User: The target is ribose 5-phosphate isomerase from Clostridia.

Target sequence: MEYKDLKRYQYEKIIQILCQYNNIDENDIIPLLKDKECKYLLLLLLKSNKCTDEIILEEIMPSKTKTSIKYNFKKAEEKLYVNKDFREKYFEIQKIIKEII

Starting binder sequence: NPPPLTPEQLEDVTEFAMSNMRIMLRRARESGRSVGAALRAVRAEFLKFLQDNGLGEEAQRRFFRKLAAVN

Computed backbone of the complex, before any changes:
């Protein structure tokens, strides 16, 4: 197994956990990505687990430029800083992820 | 041949290996299975991973030295 395969595996697990947390079918992530809060959580969780390979990011945000992706990471980080409920949810999910992967 | 891992990638793999070892040890204790067998299985799996990524003997020794410190 190559390093890129490890990151793909971790990405797939993060998606599964986030879908389970939100009661979404793990085989269809489109509803997850349409919710801005869920998209921001996904971006933050991927960054925290070093799963930000260009191929992974293109699957999540296809048609988006590197500048747009950076902007979305910045917005997600700002929300994490200012919004207590969002921050608590992020840390709860990150704890679950670390217990599984 | 895949290129060798960068130092950052090696550290990431090391963190993953340590996390996986802690999870496997916890599960072995909870289920009453052998902790020694769980440790050997995790070690063998990560040795194969390092070999598949073209890591030399020095990198392998450094990696397993860090894993031994978890015990």
């Amino acid at each position: 197994m190559e390093y890129k395969d490890l990151k793909r595996y971790q990405y797939e697990k993060i998606i599964q956990i986030l879908c389970q947390y939100n009661n979404i079918d793990e085989n269809d992530i489109i509803p997850l990505l349409k919710d801005k809060e869920c998209k921001y959580l996904l971006l933050l969780l991927l960054k925290s687990n070093k799963c930000t390979d260009e191929i992974i990011l293109e699957e999540i945000m296809p048609s988006k430029t590197k500048t747009s992706i950076k902007y979305n990471f910045k917005k997600a980080e700002e929300k994490l800083y200012v919004n207590k409920d969002f921050r608590e949810k992020y840390f709860e999910i990150q704890k679950i992820i670390k217990e599984i992967i | 041949n895949p290129p060798p891992l960068t130092p950052e990638q090696l550290e990431d793999v090391t963190e993953f290996a340590m996390s996986n070892m802690r999870i496997m040890l916890r599960r072995a204790r909870e289920s009453g299975r052998s902790v020694g067998a769980a440790l050997r299985a995790v070690r063998a799996e990560f040795l194969k991973f390092l070999q598949d990524n073209g890591l030399g003997e020095e990198a392998q020794r450094r990696f397993f030295r860090k894993l031994a410190a978890v015990n």

Reply: Every structure and binding outcome discussed here is a computational prediction, not a measurement.

User: What does S to N at position 19 of the binder do?

Reply: It is predicted to boost binding greatly, and this mutant becomes the running best. The starting design has no reliable placement on the target, whereas N19, in the binder's first helix, hydrogen bonds to the backbone of target K98 and I101. Asparagine reaches farther than serine, which may let its amide engage the end of the target chain.

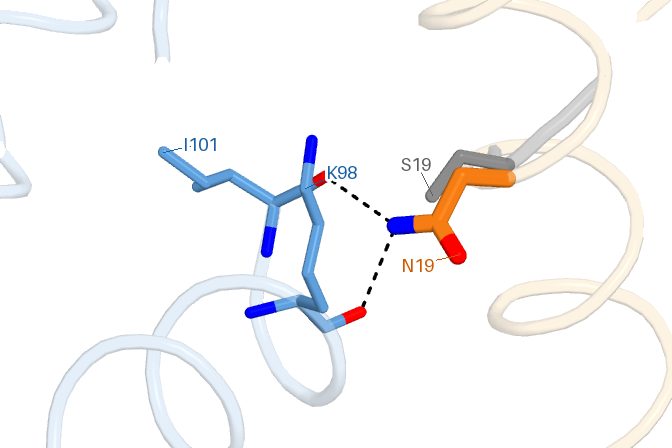
S to N at position 19 beside target K98 and I101, with the old side chain gray, the new one orange and target residues blue. Each close-up shows one of several predicted models, with close polar atoms joined by dashes; only those that persist from model to model count as bonds in the text.

User: Keeping N19, what about Q to W at position 9?

Reply: The modelled interaction gets much weaker, so Q9 stays. In the first helix, that glutamine rests against target Y3; with tryptophan, the binder has no dependable pose. The large ring may not fit there.

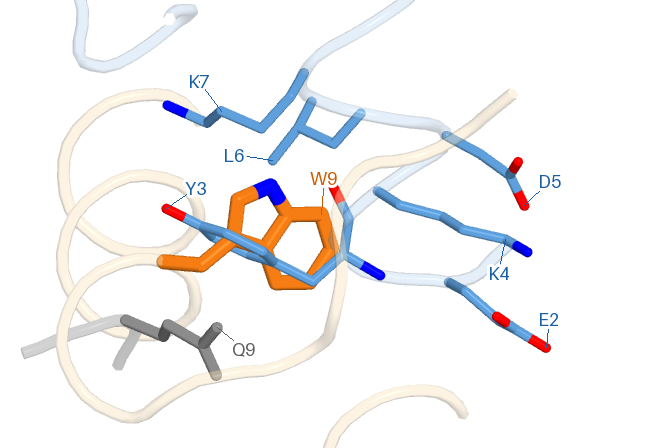
Q to W at position 9, overlaid on the earlier pose, with target E2 through K7.

User: And F to L at position 16?

Reply: This mutant is predicted to bind far more weakly and is set aside. Binder F16, midway along the first helix, lies against target L6, Q10 and I101. Leucine leaves the docking uncertain, suggesting that hydrophobicity alone is not enough here.

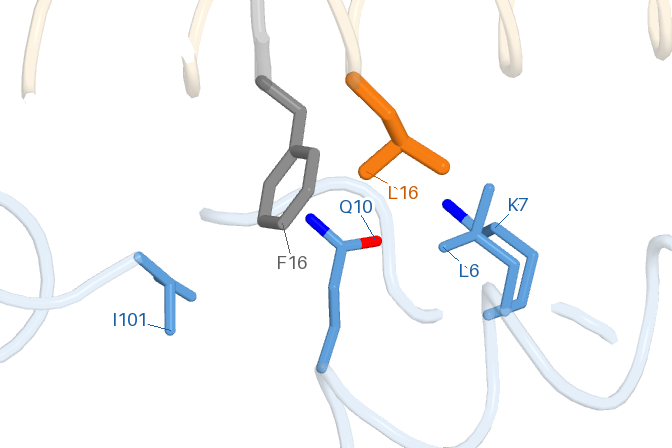
F to L at position 16, with target L6, K7, Q10 and I101.

User: What if Q to W at position 9 comes with I to M at position 23 and R to K at position 26?

Reply: Together they are predicted to diminish binding sharply, and none is kept. In the running best, binder Q9 meets target Y3, binder I23 nestles against target E99, I100 and I101, and binder R26 hydrogen bonds to the backbone of target E99. The mutant cannot be placed reliably. Since W9 is damaging alone, this says little about the other mutations.

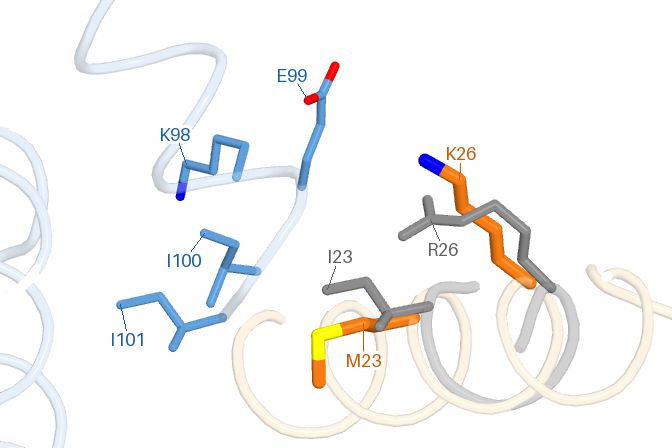
I to M at position 23 and R to K at position 26, overlaid on the earlier pose, with target K98 through I101.

User: How about D to W at position 12, N to H at position 19 and R to N at position 27?

Reply: The modelled interaction becomes far weaker, leaving the running best unchanged. Binder D12 hydrogen bonds to target Y3, lies against target Y3 and K50, and forms a salt bridge with target K7. Binder N19 holds the target backbone, while binder R27 only grazes target E99 and I100. The mutant has no trustworthy pose. Losing the aspartate is a plausible cause, but it is not isolated here.

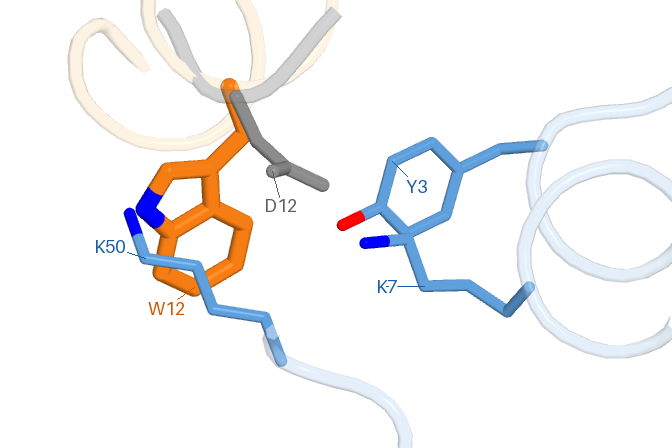
D to W at position 12, overlaid on the earlier pose, with target Y3, K7 and K50.

User: What follows from P to V at position 2, Q to A at position 9 and F to S at position 49?

Reply: Much weaker binding is predicted, so these are dropped. Binder P2, in a loop, touches target E2, and binder Q9 touches target Y3. From the second helix, binder F49 covers target M1, E2, Y3 and L6. No convincing complex emerges for the mutant, perhaps because the mutations jointly strip packing from the start of the target chain.

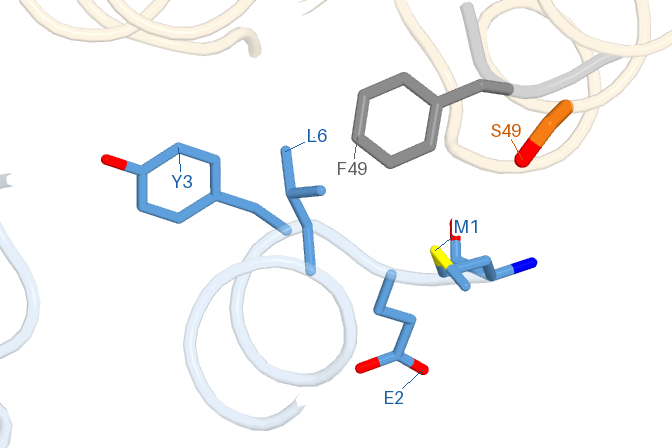
F to S at position 49, overlaid on the earlier pose, with target M1, E2, Y3 and L6.

User: And Q to Y at position 9?

Reply: It is predicted to diminish binding greatly, and Q9 remains. Glutamine's packing against target Y3 gives way to an uncertain pose, as with tryptophan. A neighboring aromatic residue on the target apparently does not guarantee room for another ring.

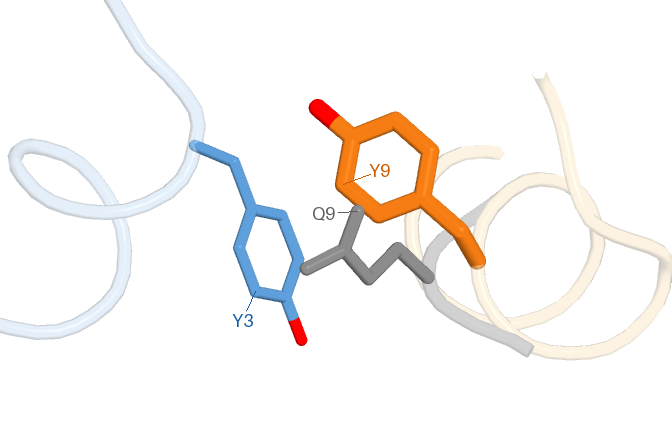
Q to Y at position 9, overlaid on the earlier pose, with target Y3.

User: What does N to D at position 19 do?

Reply: The mutant is predicted to bind far more weakly, so N19 stays. Asparagine bonds to the backbone of target K98 and I101, while aspartate yields no reliable docking. Their shapes are similar, but charged aspartate cannot donate a hydrogen bond, which is probably what backbone oxygens here need.

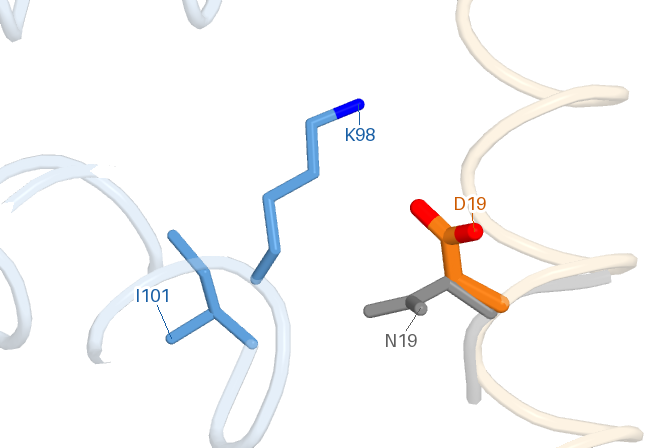
N to D at position 19, with target K98 and I101.

User: What about F to Q at position 16, M to A at position 18 and I to R at position 23?

Reply: The modelled interaction gets much weaker, and the set is discarded. Binder Q16 hydrogen bonds to target Q10 but lacks phenylalanine's packing. Position 18 has no lasting contact either way. Binder R23 bonds to the backbone of target K98, E99 and I101, packing only against E99, and binder R27 gains a backbone bond and salt bridge with that glutamate. However, binder N19 and R26 lose their bonds to the target backbone. The new polar contacts seemingly fail to repay what is lost.

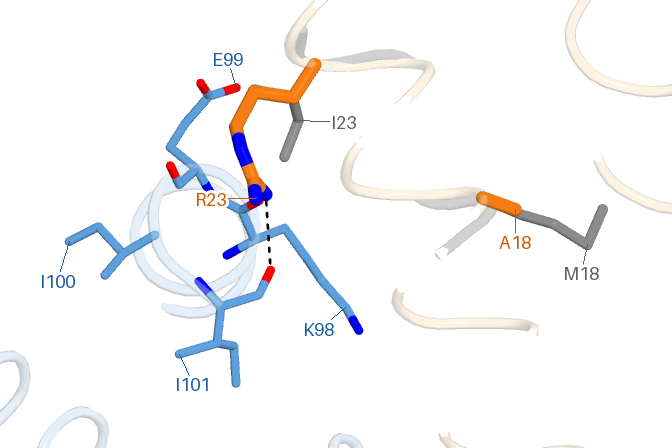
I to R at position 23 and M to A at position 18, with the old binder overlaid on the new pose beside target K98 through I101.

User: And D to V at position 12?

Reply: This is predicted to diminish binding severely, so D12 is retained. Aspartate engages target Y3, K7 and K50, whereas the valine mutant has no clear placement. Valine's side chain can form neither the hydrogen bond nor the salt bridge, a likely reason.

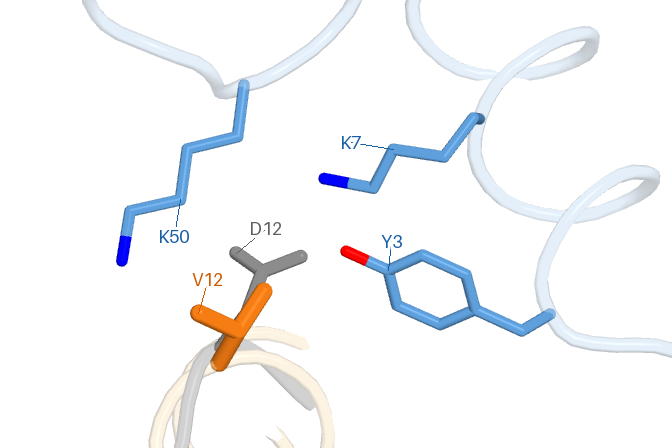
D to V at position 12, overlaid on the earlier pose, with target Y3, K7 and K50.

User: What happens with L to V at position 55?

Reply: The mutant is predicted to bind more tightly and becomes the running best. Neither residue at this loop position keeps contact with the target, and binder D52 loses a hydrogen bond to the backbone of target M1. The contacts do not explain the gain.

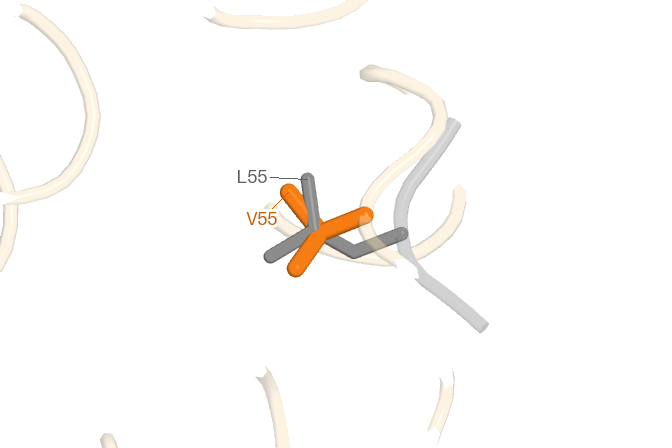
L to V at position 55, with no target residue near enough to draw.

User: With V55 carried forward, what about D to I at position 12?

Reply: The modelled interaction gets far weaker, and D12 stays. In place of aspartate's contacts with target Y3, K7 and K50, there is again no dependable pose. As with valine, a hydrophobic side chain seems poorly suited to this spot beside the target's lysines.

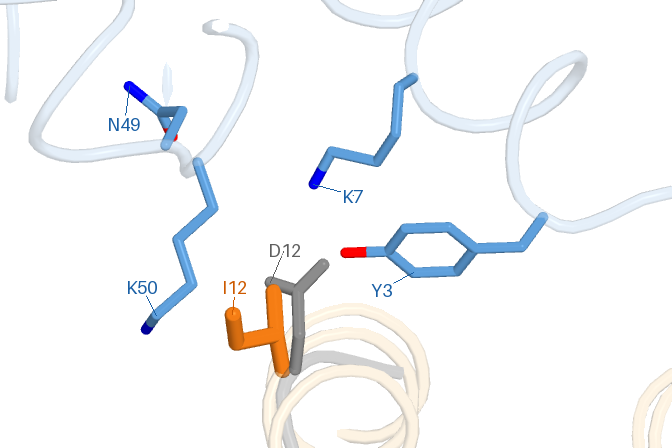
D to I at position 12, overlaid on the earlier pose, with target Y3, K7, N49 and K50.

User: How about F to T at position 16, F to W at position 46 and D to K at position 52?

Reply: The combination is predicted to boost binding, and all three enter the running best. Binder T16 still lies against target L6 and hydrogen bonds to target Q10, giving up phenylalanine's packing with Q10 and I101. In the second helix, binder W46 brushes target L6, where F46 has no steady contact, and binder K52 skims target M1 and E2, where D52 skims only M1.

Elsewhere, binder E15 gains a salt bridge with target K50, binder I23 leaves target I101, and binder R26 loses its backbone bond to target E99. Threonine's methyl and hydroxyl may suit its mixed surroundings, but no single mutation can take the credit.

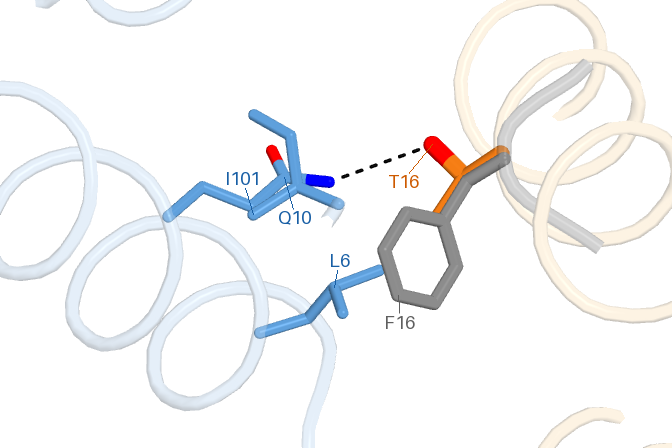
F to T at position 16, with target L6, Q10 and I101.

User: From there, what does P to S at position 2 do?

Reply: Predicted binding is about the same, so P2 stays. Both residues lie against target E2, and serine adds a hydrogen bond to it. Near the binder's tip, that bond may merely replace one with water.

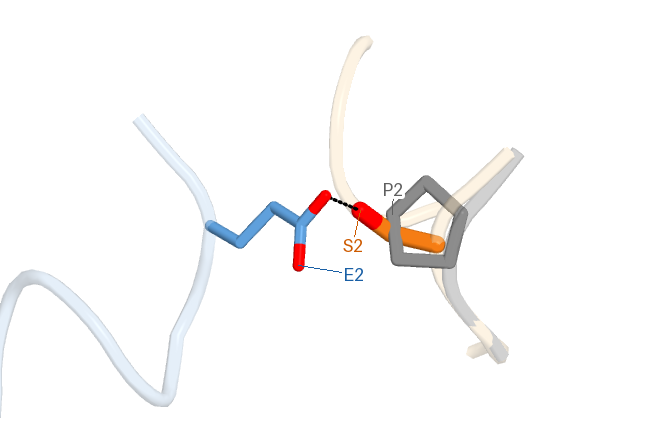
P to S at position 2, with target E2.

User: And T to Q at position 16?

Reply: This mutant is predicted to bind more weakly, and T16 is kept. Glutamine preserves the hydrogen bond to target Q10 but not the packing against target L6. Binder R22 also loses its backbone bond to target K98, and binder I23 its contact with target I100. The longer side chain may unsettle how the helix sits.

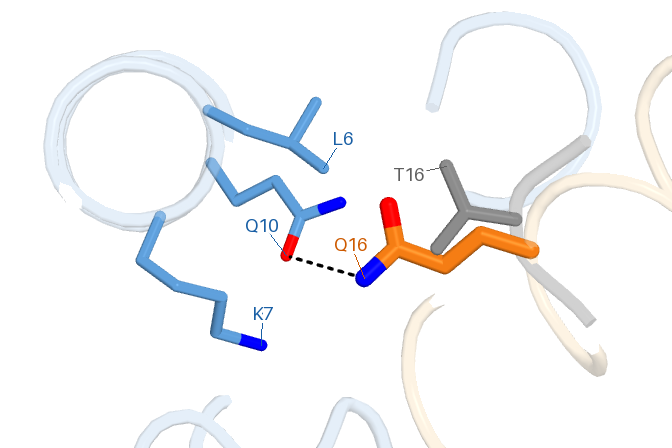
T to Q at position 16, with target L6, K7 and Q10.

User: What about E to R at position 15?

Reply: It is predicted to diminish binding greatly and is not adopted. This first-helix position trades its salt bridge with target K50 for a backbone bond to target I101. Binder E8 now pairs with target K50, binder D12 leaves that lysine and bonds to target Q10, and binder V13 meets target L6. Binder R22 loses its bond to target K98, and binder I23 its packing with target E99. Reversing the charge near a lysine plausibly forces a less favorable arrangement.

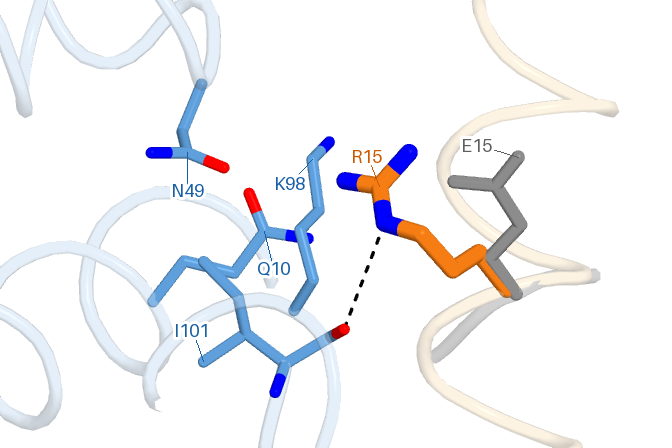
E to R at position 15, with the old binder overlaid on the new pose beside target Q10, N49, K98 and I101.

User: And T to E at position 14?

Reply: The modelled interaction is essentially unchanged, and T14 remains. Although it sits in the first helix, neither residue makes lasting contact with the target, which probably explains the tolerance.

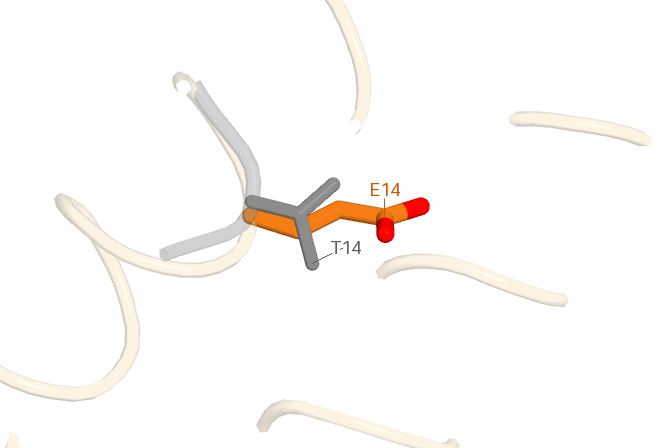
T to E at position 14, with no target residue near enough to draw.

User: What does N to H at position 19 do alone?

Reply: Predicted binding holds about level, so the running best keeps N19. Histidine retains the packing and backbone bond with target K98, but not the bond to target I101. Binder R27 gains a backbone bond and salt bridge with target E99, while binder T16 loses target L6 and Q10, and binder R22 its bond to target K98. Histidine can also donate a hydrogen bond, and the other shifts may roughly cancel.

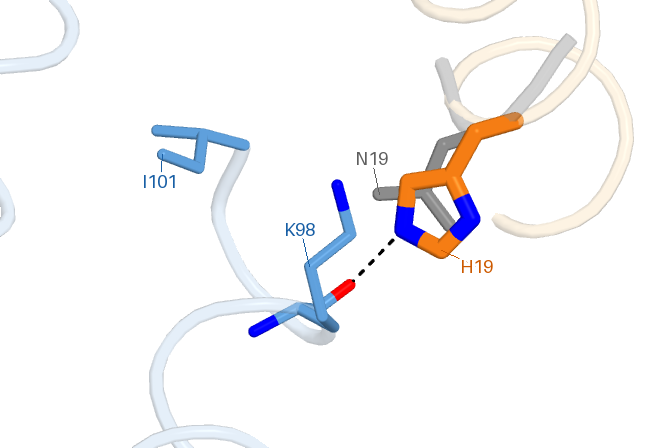
N to H at position 19, with target K98 and I101.

User: And N to L at position 19?

Reply: The mutant is predicted to bind much more weakly, and N19 stays. Asparagine's hold on target K98 and I101 gives way to an unreliable pose. Leucine is similar in size but nonpolar; taken with serine, aspartate and histidine, it suggests this position needs a hydrogen bond donor with enough reach.

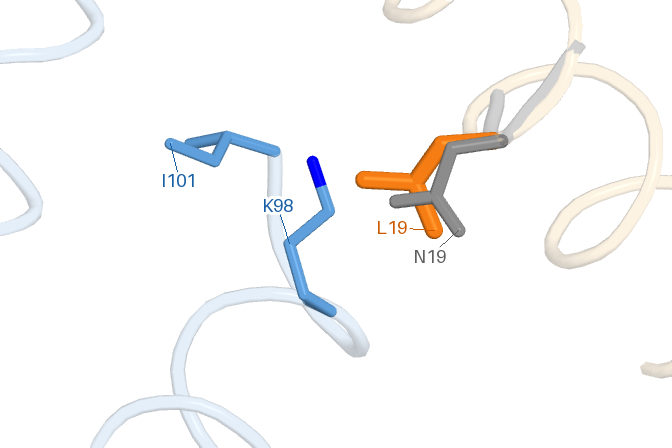
N to L at position 19, overlaid on the earlier pose, with target K98 and I101.

User: Which design is best overall?

Reply: It combines S to N at position 19, L to V at position 55, F to T at position 16, F to W at position 46 and D to K at position 52. It is predicted to bind far more tightly than the start, with a confidently modelled interface.

Final sequence: NPPPLTPEQLEDVTETAMNNMRIMLRRARESGRSVGAALRAVRAEWLKFLQKNGVGEEAQRRFFRKLAAVN

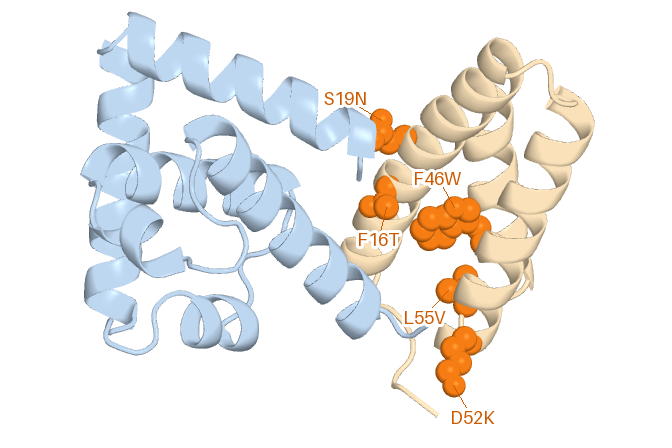
The whole final complex, with the target pale blue, the binder pale orange and side chains that differ from the start as orange spheres.

User: What does this target want from a binder?

Reply: The predictions favor a helix that engages both ends of the target chain. The clearest preferences are a donor at binder position 19, asparagine or histidine, for the backbone around target K98; aspartate at 12 for target Y3 and K7; and glutamate at 15 for target K50. At 16, they favor a residue that meets both target L6 and Q10, as threonine does.

Other contacts are less directly tested. Binder L5, Q9 and V13 surround target Y3, while aromatic F49 and polar N53 on the binder cover the target's first residues. Binder R22 and R26 offer positive charge to target E99, and binder I23 packs against target E99 and I100.

The predictions disfavor large aromatics at binder position 9, hydrophobic residues at 12, arginine at 15, leucine or glutamine at 16, and serine, aspartate or leucine at 19.